Target, acylphosphatase from Pseudomonas: MSRFTMHACVRGRVQGVGFRHATVQQASKLGIVGWVRNLPDGSVECLITGPQQAIDDMTDWLRTGPERAGVDSLELIARELQEFDRFEQR

Starting nanobody: QVQLVESGGGLVQAGGSLRLSCAASGRTFLLKKSGWFRQAPGKEREFVAAIGRRGDERYYADSVKGRFTISRDNAKNTVYLQMNSLKPEDTAVYYCAANERRRGGVWYIDTYLYWGQGTQVTVSS

This is the structural model for those sequences.
Amino acid sequence: MSRFTMHACVRGRVQGVGFRHATVQQASKLGIVGWVRNLPDGSVECLITGPQQAIDDMTDWLRTGPERAGVDSLELIARELQEFDRFEQR
Amino acid sequence: QVQLVESGGGLVQAGGSLRLSCAASGRTFLLKKSGWFRQAPGKEREFVAAIGRRGDERYYADSVKGRFTISRDNAKNTVYLQMNSLKPEDTAVYYCAANERRRGGVWYIDTYLYWGQGTQVTVSS
């Protein structure tokens, strides 16, 4: 199975609502590797690597996030493949 | 059945801007993704940007990030590509594309069923 890397920027009420923690849990469930972090501008940034089906499922989840989040937009950029041992909160 | 028509192409100097439009007609309620591809002379058609039906999910090729913005107006069944800070390497025929399914990778040309005829963008130095 081919693997792909996407950079994602999630905007909205996404910090202080458990977003990064929930992202780690969802990525682990889907077999996605990479990382997630908060940015100073209030957005959440992540890098996700996995098979296309897992990337589709992960992006579907990111459009909503955890229950307390209010996602206003999701921007994704295709990246050169990058591999990681696991999915980390940074 | 869906028809797509691009407009807004033309000749522009480097550093300039253009806004492309893609008007959809027919059974447009079926569309789940719309996007833009481009083909420079002698090159393969390449992904530029895509947008989901609601407009809150947007995808970009790394080469255009920060310079191009995709958007949509669902009342007009129209998708836009705002191209800023244009460079000579952006010169290409730009094609609007769409499909009834979003999944399968928005950057893959084979996941798009409907195509426009293309509009030429030429960026002079």

The site comprises a target strand around Leu74 to Ala78, a helix bearing Asp56, Asp57, Asp60 and Arg63, and a hydrophobic patch at Phe4 and Met6. The binder's CDR2 and adjoining framework pair with the strand through backbone hydrogen bonds, while CDR3 reaches the aspartates and the patch. Numbering is sequential along each chain, not an antibody scheme. All structures and effects are computed, with nothing measured at the bench.

G55T/Y108L ranks far worse than the starting design, which serves as the template. Binder Gly55 has no stable contact, and Tyr108 rests on target Phe4. The variant cannot be placed reliably on the target, so neither substitution can be singled out.

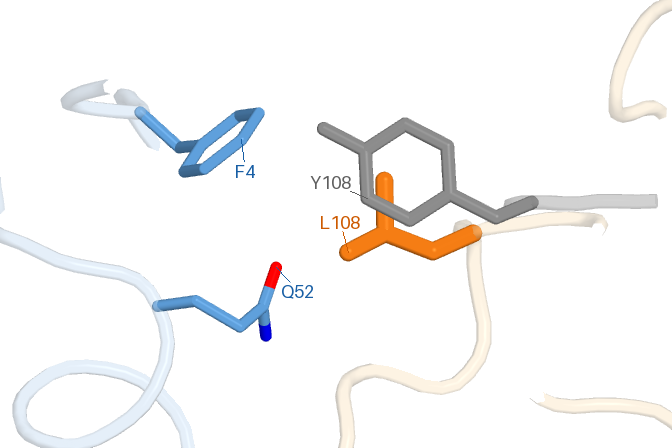
Y108L near target Phe4 and Gln52, with the old side chain gray, the new one orange and target residues blue. Only one of the repeated predictions is pictured each time, with dashes for its possible hydrogen bonds; only those that persist from model to model count as bonds in the text.

R58K/Y59H is predicted to weaken binding greatly. In the template, binder Arg58 pairs its backbone with target Leu74 and Leu76 and forms a salt bridge with Glu75, while binder Tyr59 lies against Leu76. Losing the tyrosine's packing may matter, but there is no dependable pose to check.

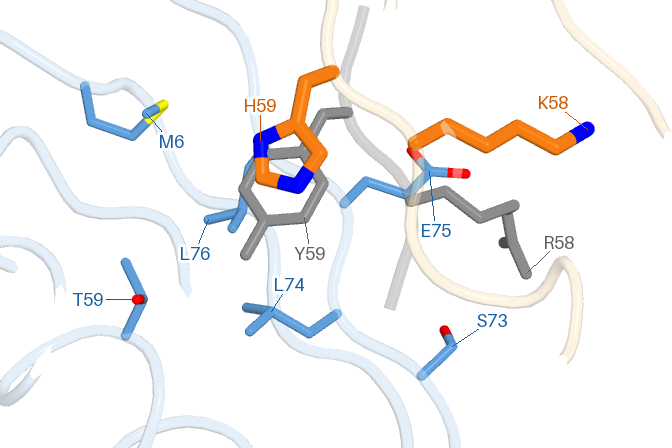
R58K/Y59H with target Met6, Thr59 and Ser73 to Leu76.

For R103Y/G104A/Y108I, the predicted effect is strongly negative. Binder Arg103 bridges to target Asp57 and Asp60, the Gly104 backbone bonds to target Asp56, and Tyr108 touches target Phe4. The new binding mode is uncertain, though removing a positive charge beside the acidic helix is a plausible cost.

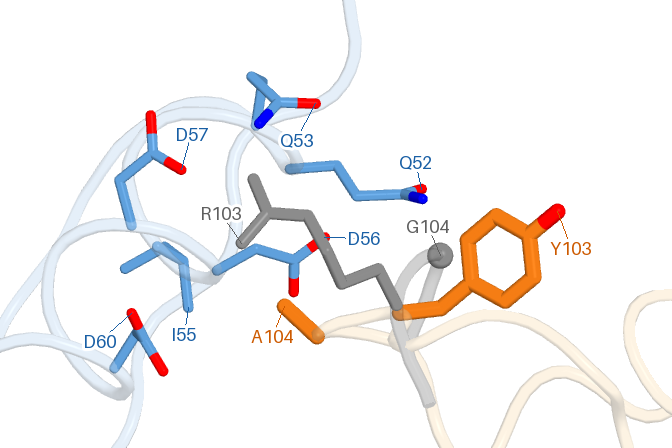
R103Y/G104A beside target Asp56, Asp57 and Asp60.

E57D/R103H ranks far lower. The original binder residues both form salt bridges, Glu57 with target Arg63 and Arg103 with target Asp57 and Asp60. A shorter acid and a mostly neutral histidine might not sustain them, but no trustworthy pose emerges.

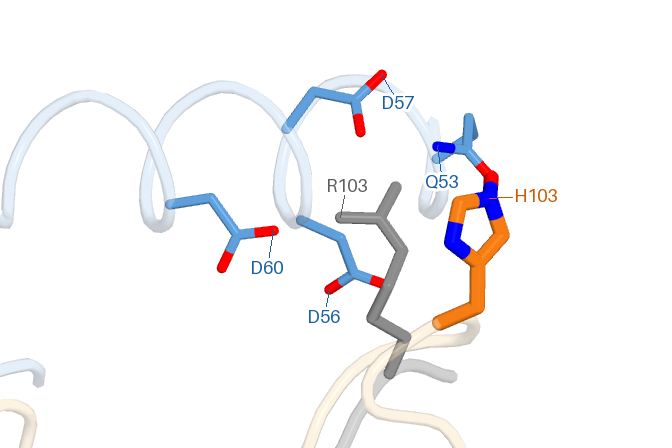
R103H with target Gln53, Asp56, Asp57 and Asp60.

E57T/R103K/Y108F ranks better and becomes the template. Binder Thr57 gives up the bridge to target Arg63 and leans on Leu74 instead. Lys103 preserves the bridges to target Asp57 and Asp60, and Phe108 meets target Gln52 as well as Phe4. Elsewhere in the binder, Tyr59 reaches target Thr59, Trp107 reaches target Ile55, and the Gly105 backbone bonds to target Asp56. Closer packing with the charge at 103 intact may explain the gain, which belongs to the set as a whole.

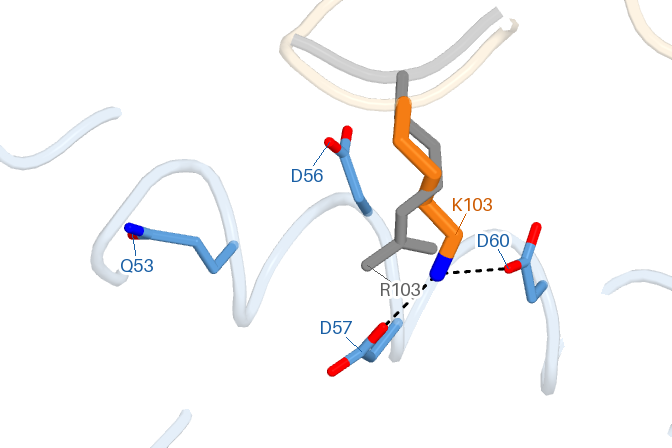
R103K facing target Asp56, Asp57 and Asp60.

With D56I/Y59N, binding is predicted to weaken sharply. Binder Asp56 pairs with the charge of target Arg63 and the backbone of Leu74, and Tyr59 sits against target Thr59 and Leu76. Isoleucine cannot form that salt bridge and asparagine offers less packing surface. Either could matter, and the variant has no reliable placement.

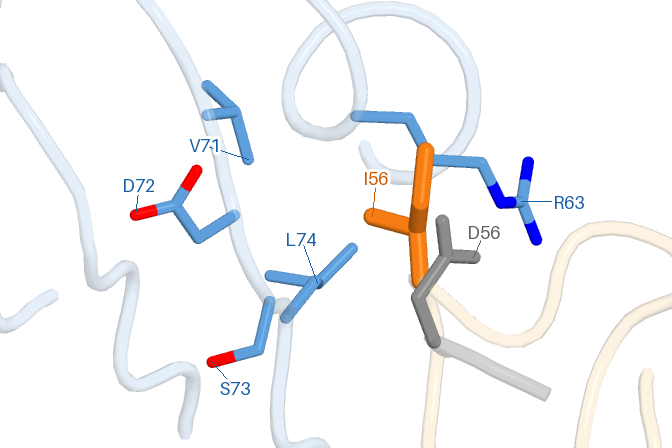
D56I near target Arg63 and Val71 to Leu74.

T57K/R102E ranks far worse. Binder Lys57 keeps contact with target Leu74 and adds a hydrogen bond to Thr59 and a salt bridge to Asp60, although it also lies against the positive Arg63. Binder Glu102 loses the arginine's bridge to target Asp60, and the hydrogen bonds from Gly105 and Trp107 disappear. Reversing a charge near the acidic helix may outweigh whatever the lysine adds.

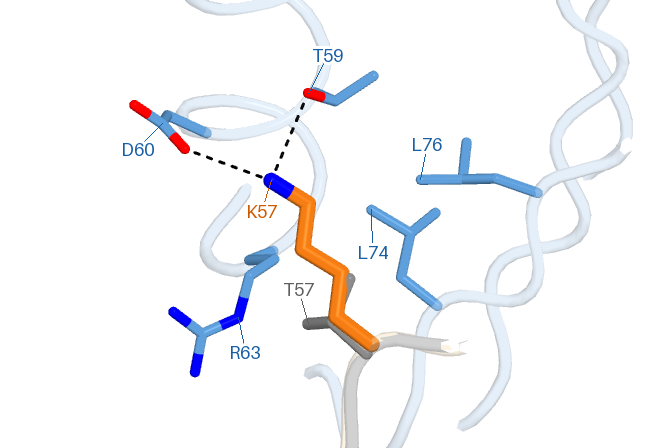
T57K among target Thr59, Asp60, Arg63, Leu74 and Leu76.

The predicted effect of R102S/F108Y is negative. Binder Ser102 drops the bridge to target Asp60, and Tyr108 keeps target Phe4 but not Gln52. The binder's Gly105 bond to target Asp56 and Trp107 contact with target Ile55 also go. Lost charge pairing and looser CDR3 packing are both possible causes.

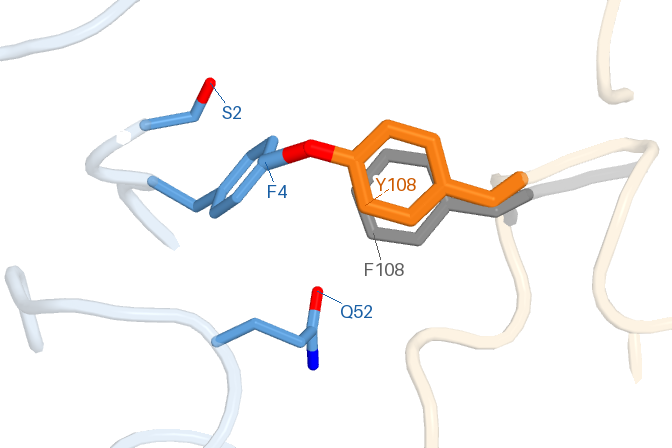
F108Y with target Ser2, Phe4 and Gln52.

K103H/G105L/W107S ranks much lower. Binder His103 only grazes the helix where lysine bridges to target Asp57 and Asp60. Ser107 loses the tryptophan's contacts with target Met6, Gln52 and Ile55, while Leu105 trades a backbone bond to target Asp56 for contact with Phe4 and Gln52. Every variant so far without a positive residue at 103 fares badly, though none changes that position alone.

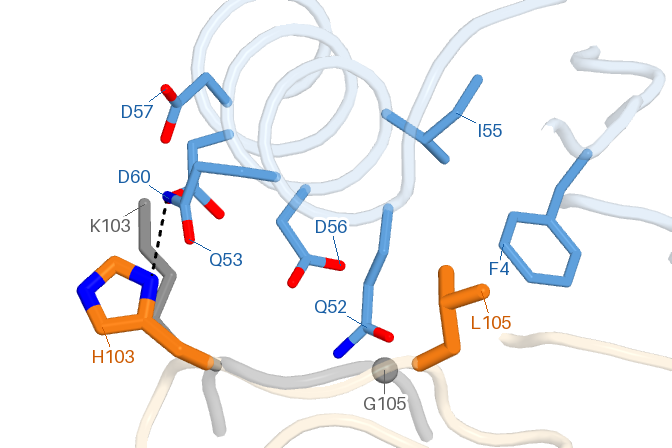
G105L and K103H near target Phe4, Gln52, Asp56, Asp57 and Asp60.

D56Y/T57E/Y59V is predicted to weaken binding substantially. Binder Tyr56 retains the backbone bond to target Leu74 but leaves Arg63 for Ser73, and binder Glu57 takes over the salt bridge. Val59 still touches target Leu76 but no longer Thr59, and Trp107 loses target Gln52. Bridging Arg63 from the neighboring position apparently does not make up for these changes.

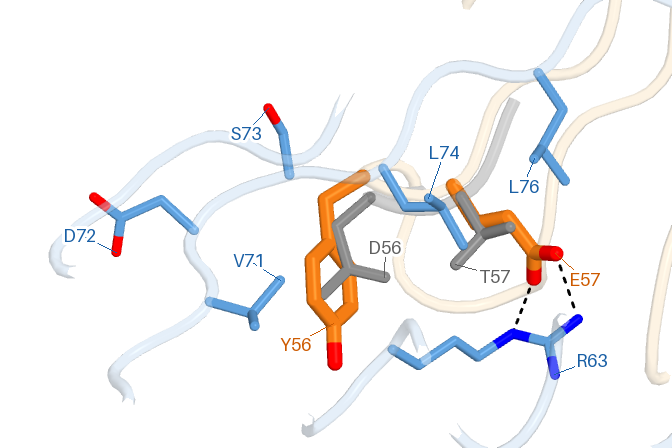
D56Y/T57E beside target Arg63, Ser73, Leu74 and Leu76.

R58T/G105L/T111N is predicted to strengthen binding and is carried forward as the template. Binder Thr58 loses the salt bridge to target Glu75 yet keeps the backbone bonds to Leu74 and Leu76, suggesting that the backbone matters more here than the charge. Leu105 exchanges glycine's bond to target Asp56 for a seat against Phe4, Gln52 and Ile55, and Asn111 makes no lasting contact. Binder Tyr59 shifts from target Thr59 to Met6, and Trp107 from target Gln52 to Phe4.

Better coverage of the hydrophobic patch is a reasonable explanation, although the leucine is not tested alone. Its presence here also suggests that K103H/G105L/W107S suffers mainly from its other substitutions.

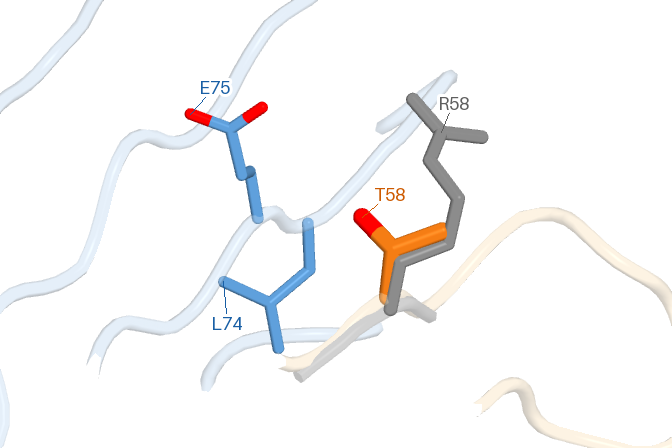
R58T alongside target Leu74 and Glu75.

G52R/G55T ranks worse. Neither binder glycine touches the target consistently. Arg52 gains salt bridges to target Asp56 and Asp60, and Thr55 meets target Arg63 through packing and a backbone hydrogen bond. However, binder Asp56 loses its backbone pairing with target Leu74, so larger residues may distort the CDR2 turn.

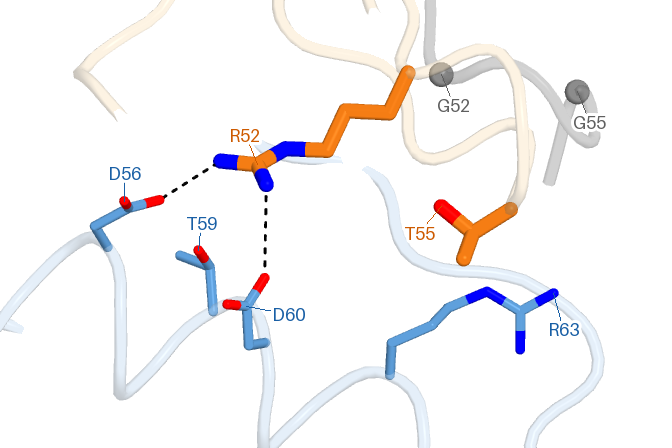
G52R/G55T with target Asp56, Thr59, Asp60 and Arg63.

L30S/K33T/G55T has a large negative predicted effect. Binder positions 30 and 33 lack stable target contacts before and after, and Thr55 gains a backbone hydrogen bond to target Arg63. Binder Tyr59 loses target Met6, and Phe108 loses target Gln52. These modest shifts do not explain the size of the drop.

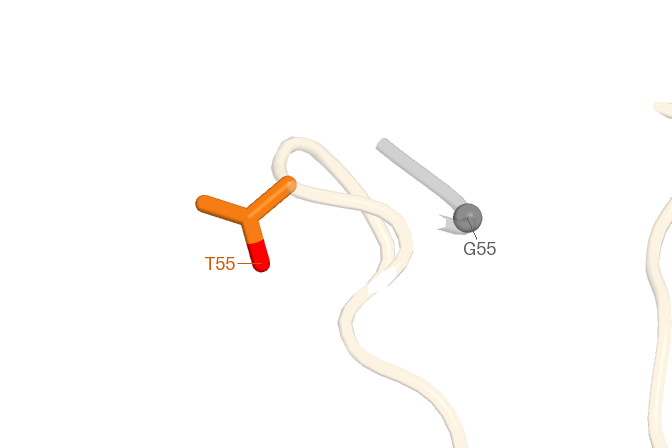
G55T with the old binder laid onto the new pose and no target residue close enough to draw.

G55T/E100T ranks lower. Binder position 100 has no regular target partner with either side chain. Thr55 again engages target Arg63, and the backbone bond between binder Asp56 and target Leu74 again goes. Every variant carrying G55T falls behind its template, which hints that the turn needs glycine's flexibility, though another substitution is always present.

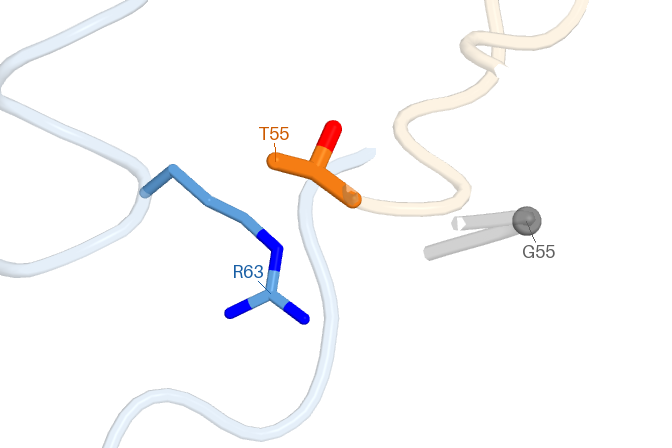
G55T near target Arg63, with the old binder laid onto the new pose.

For G52R/D110E, the predicted effect is negative. Binder Arg52 once more bridges to target Asp56 and Asp60, position 110 makes no persistent contact either way, and Phe108 loses target Gln52. The contacts offer little explanation, but the added salt bridges again come without a better rank.

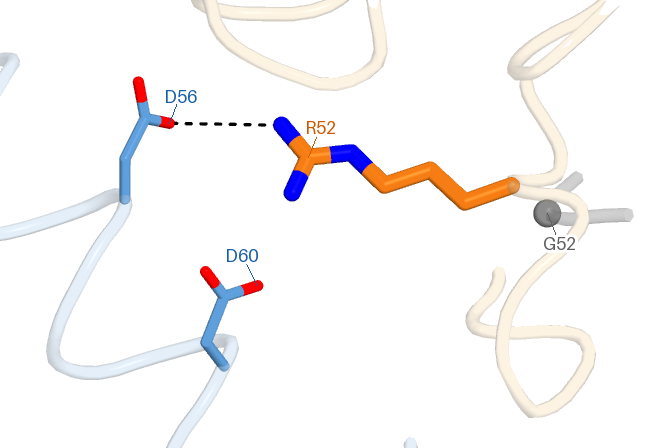
G52R facing target Asp56 and Asp60.

W107L/F108L ranks higher and becomes the template. Binder Trp107 spans target Phe4, Met6 and Ala78, whereas Leu107 touches only Phe4. Leu108 keeps the phenylalanine's contacts with target Phe4 and Gln52. Binder Asn111 gains a hydrogen bond to target Gln52, while Tyr59 loses target Met6. Smaller nonpolar side chains may let CDR3 settle more comfortably around Phe4. Leu108 also appears in the poorly ranked G55T/Y108L, so that result may reflect Thr55 or the different surrounding loop.

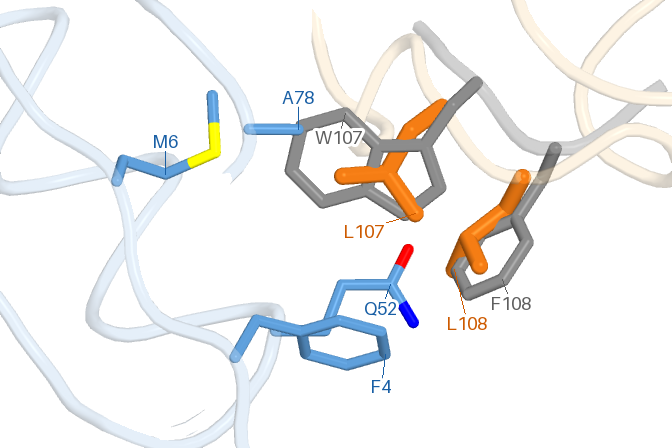
W107L/F108L with target Phe4, Met6, Gln52 and Ala78.

The best design overall carries E57T/R58T/R103K/G105L/W107L/Y108L/T111N. It ranks far better than the start, and its interface is predicted with confidence.

Final nanobody: QVQLVESGGGLVQAGGSLRLSCAASGRTFLLKKSGWFRQAPGKEREFVAAIGRRGDTTYYADSVKGRFTISRDNAKNTVYLQMNSLKPEDTAVYYCAANERRKGLVLLIDNYLYWGQGTQVTVSS

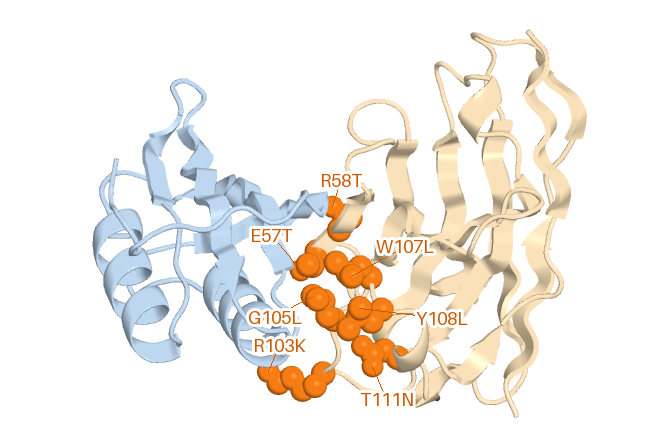
The whole final complex, with the target pale blue, the binder pale orange and side chains that differ from the start as orange spheres.

The predictions favor a binder that pairs its backbone with target Leu74, Leu76 and Ala78, here through binder positions 56, 58, 60 and 62. Threonine suits binder positions 57 and 58, and tyrosine at 59 covers target Leu76. Complementary charges flank this pairing: binder Asp56 with target Arg63, binder Asp62 with target Arg79, and binder Lys65 with target Glu75.

At the acidic helix, they favor positive side chains, with binder Lys103 meeting target Asp57 and Asp60, and binder Lys33 meeting target Asp56 in the final model. Around target Phe4, Gln52 and Ile55, they favor medium-sized nonpolar residues, namely leucines at binder positions 105, 107 and 108, with Asn111 as a polar partner for Gln52.

Binder changes to avoid, all judged from combined substitutions, are removing the positive charge at 102 or 103, replacing Asp56 or Tyr59, and putting arginine at Gly52 or threonine at Gly55, even where these add contacts.